Substitutions in a nanobody against a Noviherbaspirillum Hpt domain-containing protein

Target sequence: MTPPPVYRCCQPGLLFDAVDRDAVIFLDLAQVFHQETIARFDDIVRASAAGAFADMGYEAHSLKGTVGAVGATGLVQLLRDIETAGLEQRRPCTAEQLAQLQQQLQAARDDMAAFVATLQQPD

Starting nanobody (VHH), numbered sequentially rather than by an antibody scheme: QVQLVESGGGLVQAGGSLRLSCAASGYPSGLLEMGWFRQAPGKEREGVAAMNLFDGDTLYADSVKGRFTISRDKGKNTVYLQMDSLKPEDTATYYCAASRFSSAFRDYEHWGQGTQVTVSS

Structure prediction before any mutation:
């Protein structure tokens, strides 16, 4: 029996509870989370570099909703700032924002993978 | 399966108001976002307003900011679109849409049948 994981960035149990602790539904949503956190990050980087600030803001809004479902409060705040920069201020992401976003999204993906592993362990 | 049922469409004079509603049913959990789209004859369908069902955060198209408001019933899977200061250009079929992930007006998974809004001059 392994010790329970320590979650650093998000609370995967919030999403699990939201789906009535149905592991099949959760595993599907965890795959979507993995794919969306990669794709939306790439889209933010691309839109920021292209000066497409409305698109950058829309992508940040989308990703903010996704990470919010797993209780990643630090990521939510960072993405709210990026959304505002795009939609209201017409400004690109800073290099520091993108580095922090990439690092925290990876941490959230790691937390989700650790939680998935707990659902697949035999007693 | 998620089912979306819109209501509240109709005919209204310019400057008037309408309130659309959309009830989602058939999915036990997992909807993250609901939104409203519209399509006028001969035009591409466009996003109007969206709401994240987890935290209540909203997104609006520029053409409707300050005039339209998306809201929801707490504890229900029902969202509303309050449309104020209506213009003839707002005439369209309005569709409710929903998704398991936040799509920012793109790639919504579930769609309603649509309700007609006609704004006369």
């Amino acid at each position: 029996m392994t010790p329970p994981p320590v979650y650093r960035c998000c609370q995967p149990g919030l999403l699990f509870d939201a789906v009535d602790r149905d592991a099949v539904i959760f595993l599907d949503l965890a795959q979507v989370f993995h794919q969306e956190t990669i794709a939306r990050f790439d889209d933010i980087v691309r839109a920021s570099a292209a000066g497409a600030f409305a698109d950058m803001g829309y992508e940040a809004h989308s990703l903010k909703g996704t990470v919010g479902a797993v209780g990643a409060t630090g990521l939510v705040q960072l993405l709210r700032d990026i959304e505002t920069a795009g939609l209201e201020q017409r400004r690109p992401c800073t290099a520091e924002q993108l580095a922090q976003l990439q690092q925290q999204l990876q941490a959230a993906r790691d937390d989700m993978a650790a939680f998935v592993a707990t659902l697949q362990q035999p007693d | 399966q998620v089912q979306l049922v819109e209501s509240g469409g109709g005919l209204v004079q310019a400057g008037g108001s309408l309130r659309l509603s959309c009830a989602a049913s058939g999915y036990p959990s997992g909807l993250l976002e609901m939104g409203w789209f519209r399509q006028a004859p001969g035009k591409e369908r466009e996003g109007v307003a969206a709401m994240n069902l987890f935290d209540g955060d909203t997104l609006y198209a520029d053409s409707v900011k300050g005039r339209f408001t998306i809201s929801r019933d707490k504890g229900k899977n029902t969202v509303y679109l309050q449309m104020d200061s209506l213009k003839p250009e707002d005439t369209a079929t309005y569709y409710c849409a929903a998704s398991r992930f936040s799509s920012a007006f793109r790639d919504y998974e579930h769609w309603g049948q649509g309700t007609q809004v006609t704004v006369s001059s």

All structures and binding outcomes here are computational predictions, and none has been measured.

D57→Q/L59→S, in CDR2, is predicted to be highly damaging. In the starting design, binder D57 forms a salt bridge with target K64, despite lying near the like-charged E83, and binder L59 rests against target Y58 and H61. The mutant cannot be placed reliably on the target. Losing the charge, the hydrophobic bulk or both may be responsible. The starting design remains the running best.

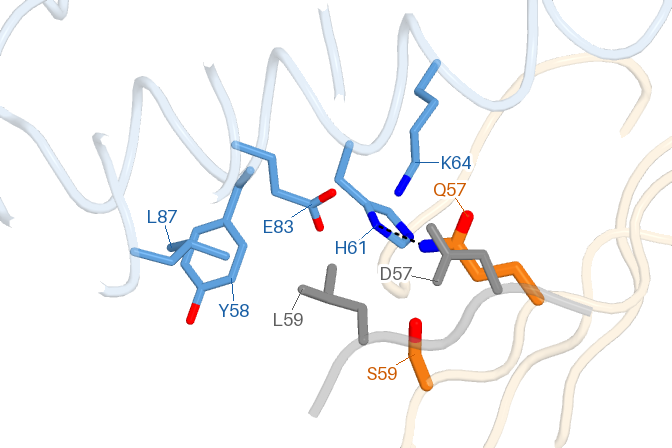
D57→Q/L59→S near target Y58, H61, K64 and E83, with old side chains gray, new ones orange and target residues blue. In every panel, a dashed line is a polar contact in that particular model; the description keeps to bonds found in a majority of the models.

L32→I/F54→M is predicted to be tolerated. Binder L32 in CDR1 and F54 in CDR2 both lie against target A69. The isoleucine only grazes L15 and A69, while the methionine keeps A69 and reaches A18. Binder N52 also gains a hydrogen bond to the backbone of target G65. These nonpolar exchanges seem to balance out, and neither is kept.

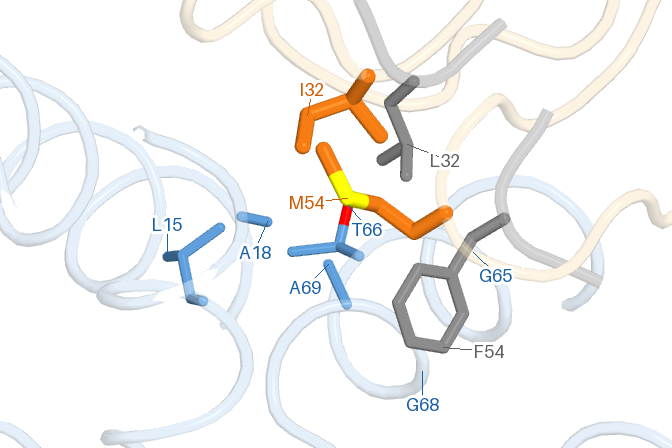
L32→I/F54→M beside target L15, A18, G65 and A69.

R100→T/S102→R, in CDR3, is predicted to be damaging. Binder R100 lies against target L29, while S102 sits close to target S62 and G65 and makes a hydrogen bond to S62 involving the backbone. No dependable binding mode emerges for the mutant. Threonine may be too short at 100, or arginine too large so near the target helix. The running best stands.

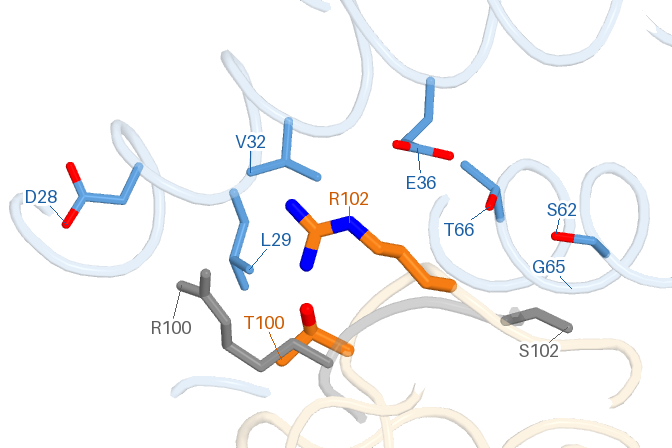
R100→T/S102→R with target D28, L29, S62 and G65.

Y27→S/S103→N is predicted to be tolerated, with no real gain. Binder Y27 in CDR1 only brushes target I25, and serine there has no consistent partner. In CDR3, serine and asparagine at 103 both skim target S62. Little contact is at stake, and the pair is not carried forward.

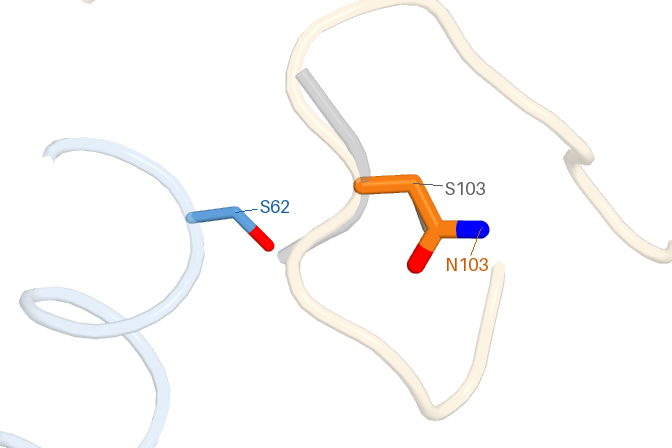
S103→N next to target S62.

The mutant L32→T/S102→W/R106→Y is predicted to be damaging and is set aside. It alters the binder leucine against target A69, the serine against S62 and G65, and a CDR3 arginine that pairs with target E59 near the like-charged R40. Its position on the target is uncertain. Crowding at 102 and loss of the salt bridge are both plausible causes.

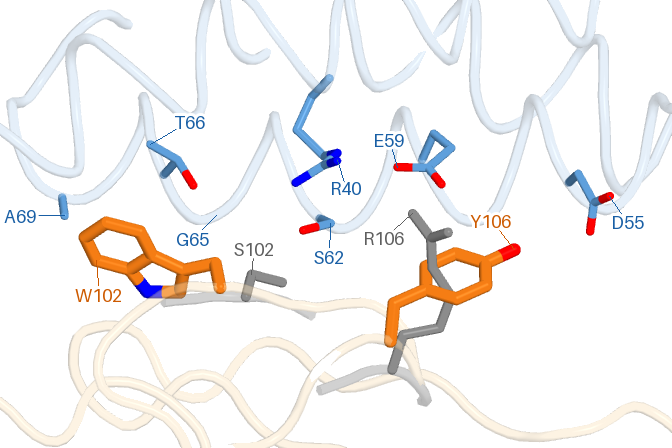
S102→W/R106→Y among target R40, E59, S62 and G65.

S29→R/F54→L is predicted to be advantageous. Binder S29 in CDR1 hardly reaches target A18 and V19, whereas arginine extends along D20 and I25 and forms a salt bridge with D22. Leucine at 54 preserves the contact with target A69. A long, positive side chain suits this acidic target loop and is the likelier source of the gain, although it is not tested alone. This mutant becomes the running best.

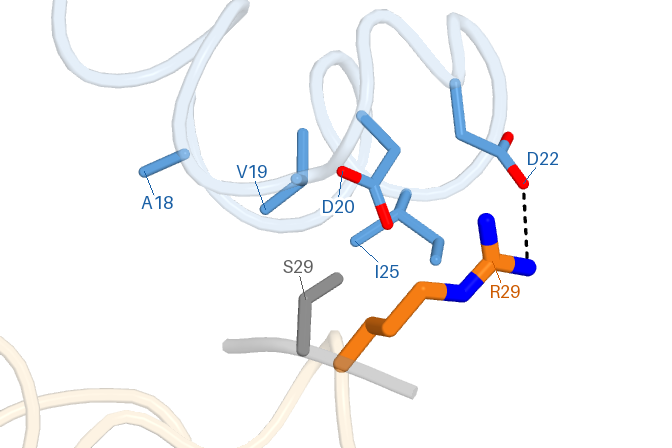
S29→R with target A18, V19, D20, D22 and I25.

E33→G/D107→P is predicted to be advantageous. Neither binder position, in CDR1 and CDR3 respectively, touches the target consistently before or after. Nearby, binder F105 gains contact with target Y58 and binder R106 with target R40, while binder S102 keeps its hydrogen bond but no longer presses against S62. The effect is probably indirect: glycine and proline may reshape the loops, and removing two negative charges may suit the target's acidic patches. Both substitutions join the running best.

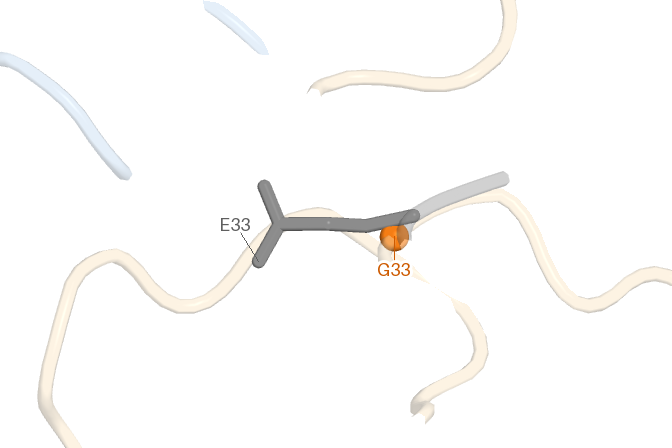
E33→G, with no target residue close enough to be drawn.

For L59→F/F101→Y/F105→S, the change is predicted to be severely damaging. In the running best, binder F101 nestles among target L29, V32, F33 and T66. Tyrosine gives up these contacts and meets E36 instead, and binder R106 switches its salt bridge from target E59 to E36. Binder F59 still meets target Y58 and H61, and S105 still meets Y58. An added hydroxyl may be unwelcome in the largely hydrophobic site around 101, though the other substitutions could contribute. None is retained.

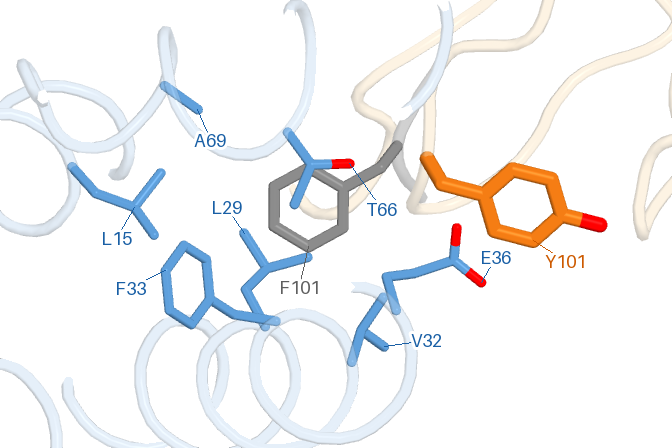
F101→Y with target L29, V32, F33, E36 and T66.

G30→L/N52→D/F105→T is predicted to be strongly damaging. Binder G30 in CDR1 lightly touches target I25 and L29, N52 in CDR2 lightly touches G65, and F105 lies against Y58. The mutant finds no convincing placement. Added bulk at 30, a new charge at 52 or the missing ring at 105 could each be the cause. The running best is unchanged.

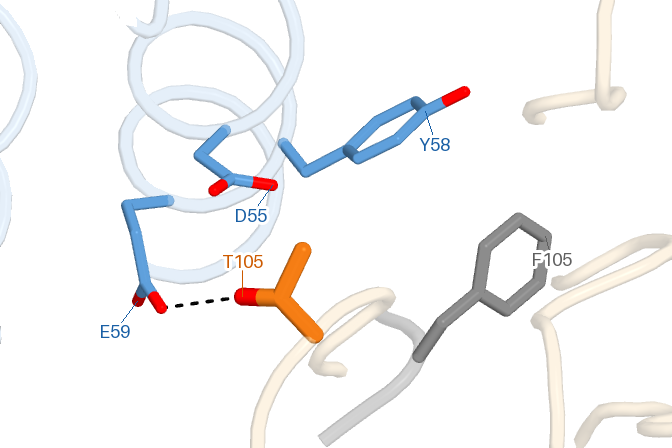
F105→T near target D55, Y58 and E59.

S102→T/A104→L/R106→K, all in CDR3, is predicted to be very damaging and is dropped. Threonine keeps the hydrogen bond to target S62, and lysine, like the arginine it replaces, touches target R40 and pairs with D43 and E59. The visible difference is at binder 104, where alanine contacts target Y58 but leucine contacts H61. Extra bulk may disturb a close fit, but the contacts do not explain so large a loss.

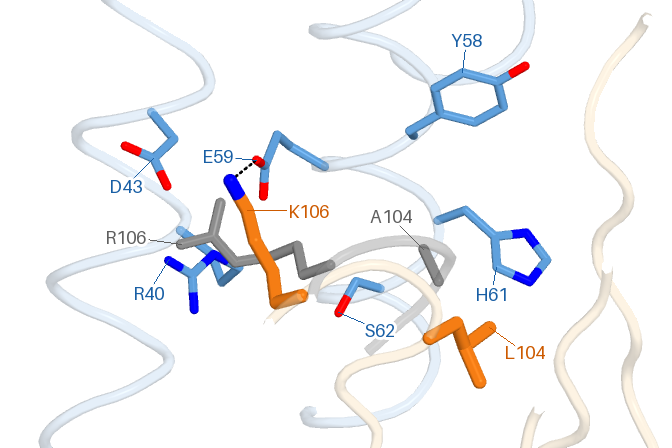
A104→L/R106→K with target R40, D43, Y58, E59 and H61.

R29→V/R100→Y/R106→Y is predicted to be heavily damaging. In the running best, binder R29 now only grazes target I25, but R100 pairs with target D28 and lies across L29 and V32, and R106 pairs with D43 and E59. The mutant's binding mode is unresolved. Removing three positive charges probably weakens the match to the target's acidic residues, with the salt bridges from CDR3 the more obvious loss. It is not kept.

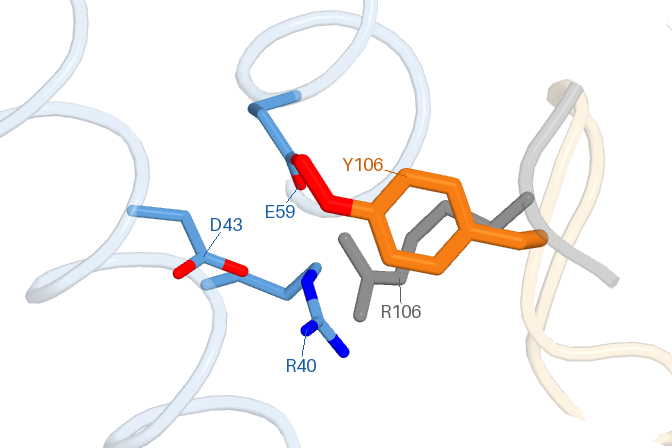
R106→Y near target R40, D43 and E59.

P28→T/S99→A/E109→D is predicted to be advantageous. Binder 28 in CDR1 and 99 and 109 in CDR3 have no lasting target contact in either form. Binder R29, however, gains contacts with target V19 and D20. Replacing the adjacent proline might let CDR1 settle closer, but the contacts cannot show which substitution matters. All three enter the running best.

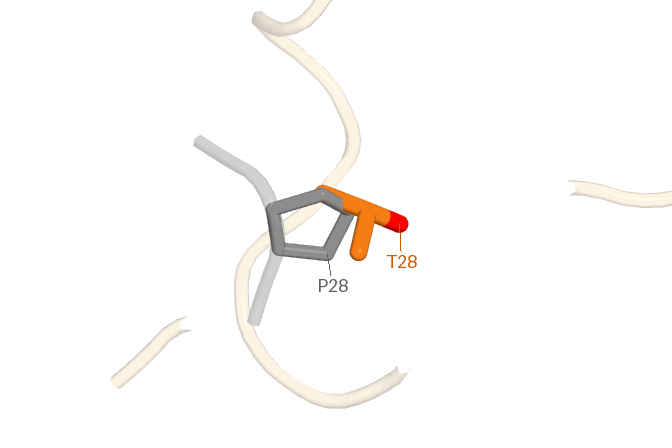
P28→T, with no target residue within drawing range.

Y27→D/F101→L is predicted to be damaging. Binder F101 now touches target L15, L29, V32, F33, T66 and A69, of which leucine keeps only V32 and F33. Binder Y27 has come to rest on target I25, which aspartate scarcely reaches. Binder R29 loses its contacts with target V19 and D20, including the D20 salt bridge, although binder R106 moves closer against target E59. Leucine probably underfills the hydrophobic site, and aspartate may be a poor neighbour for the acidic loop. The running best holds.

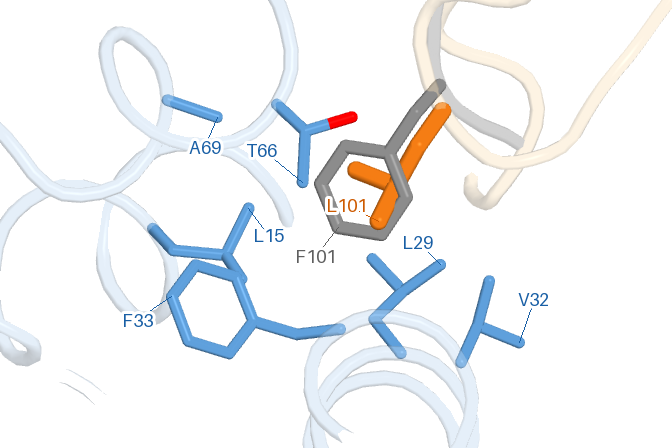
F101→L among target L15, L29, V32, F33, T66 and A69.

R100→Y/F105→R is predicted to be highly damaging. Tyrosine at binder 100 keeps the contacts with target L29 and V32 but cannot make the salt bridge with D28. Arginine at 105 still touches target Y58 and adds a salt bridge with D55. The new charge pair apparently fails to make up for losing the old one, the phenylalanine ring or both. Neither substitution is adopted.

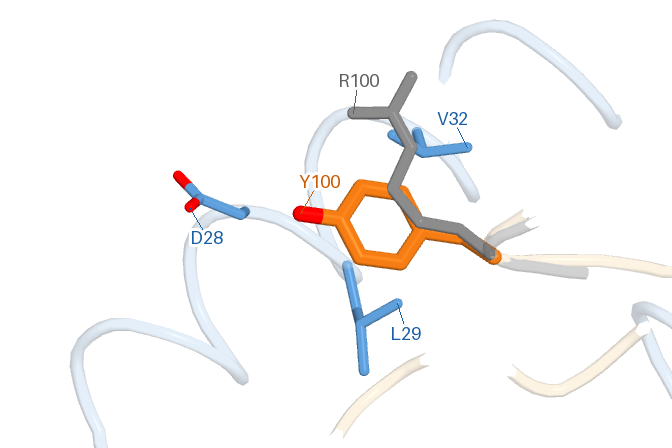
R100→Y beside target D28, L29 and V32.

R29→L/L31→F/L32→F, in CDR1, is predicted to be tolerated. Leucine at binder 29 keeps the contacts with target V19, D20 and I25 but gives up salt bridges with D20 and D22. Position 31 stays clear of the target. Binder L32 only brushes target L15 and L29, whereas phenylalanine lies against L15, A18 and V19. Binder R100 loses touch with target V32. Added hydrophobic contact may offset the lost charge pairs, so arginine at 29 appears dispensable in this setting. The running best stays as it is.

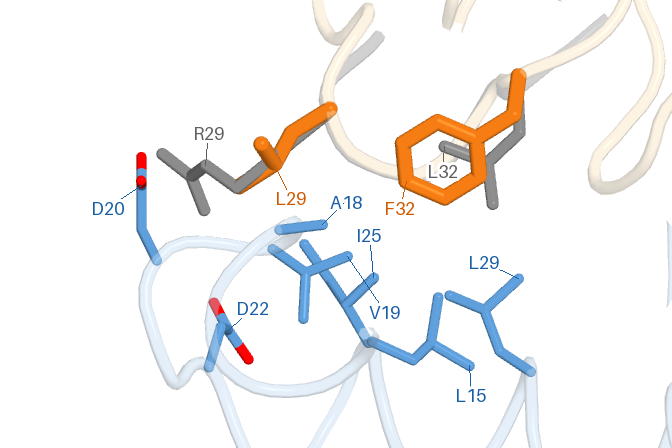
R29→L/L32→F with target L15, A18, V19, D20, D22 and I25.

The best design overall carries P28→T/S29→R/E33→G/F54→L/S99→A/D107→P/E109→D. Its interface is modelled with confidence, and it is predicted to bind far better than the starting nanobody.

Final sequence: QVQLVESGGGLVQAGGSLRLSCAASGYTRGLLGMGWFRQAPGKEREGVAAMNLLDGDTLYADSVKGRFTISRDKGKNTVYLQMDSLKPEDTATYYCAAARFSSAFRPYDHWGQGTQVTVSS

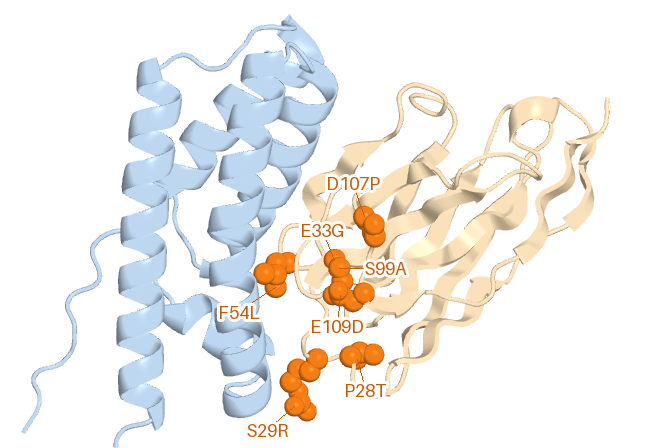
The final complex, with the target pale blue, the binder pale orange and side chains that differ from the start as orange spheres.

Because every mutant combines substitutions, preferences at single positions are inferences. In CDR3, the predictions favor phenylalanine at binder 101, filling the site formed by target L15, L29, V32, F33, T66 and A69. They favor arginines at 100 and 106, paired with target D28 and E59, a small serine at 102 against S62, and alanine at 104 and phenylalanine at 105 against Y58.

In CDR2, they favor keeping aspartate at 57 for target K64 and leucine at 59 for Y58 and H61, with a nonpolar residue at 54 over A69. In CDR1, they favor a side chain at 29 that reaches target V19, D20 and I25: arginine, or leucine when accompanied by phenylalanines at 31 and 32. Tyrosine at 27 adds contact with target I25, although serine is tolerated there in the starting background. The substitutions at 28, 33, 99, 107 and 109 are worth keeping in their tested combinations, despite making no steady contact themselves.

The predictions argue against enlarging binder 102 or 104, replacing the phenylalanines at 101 and 105, or removing the charges at 57, 100 and 106.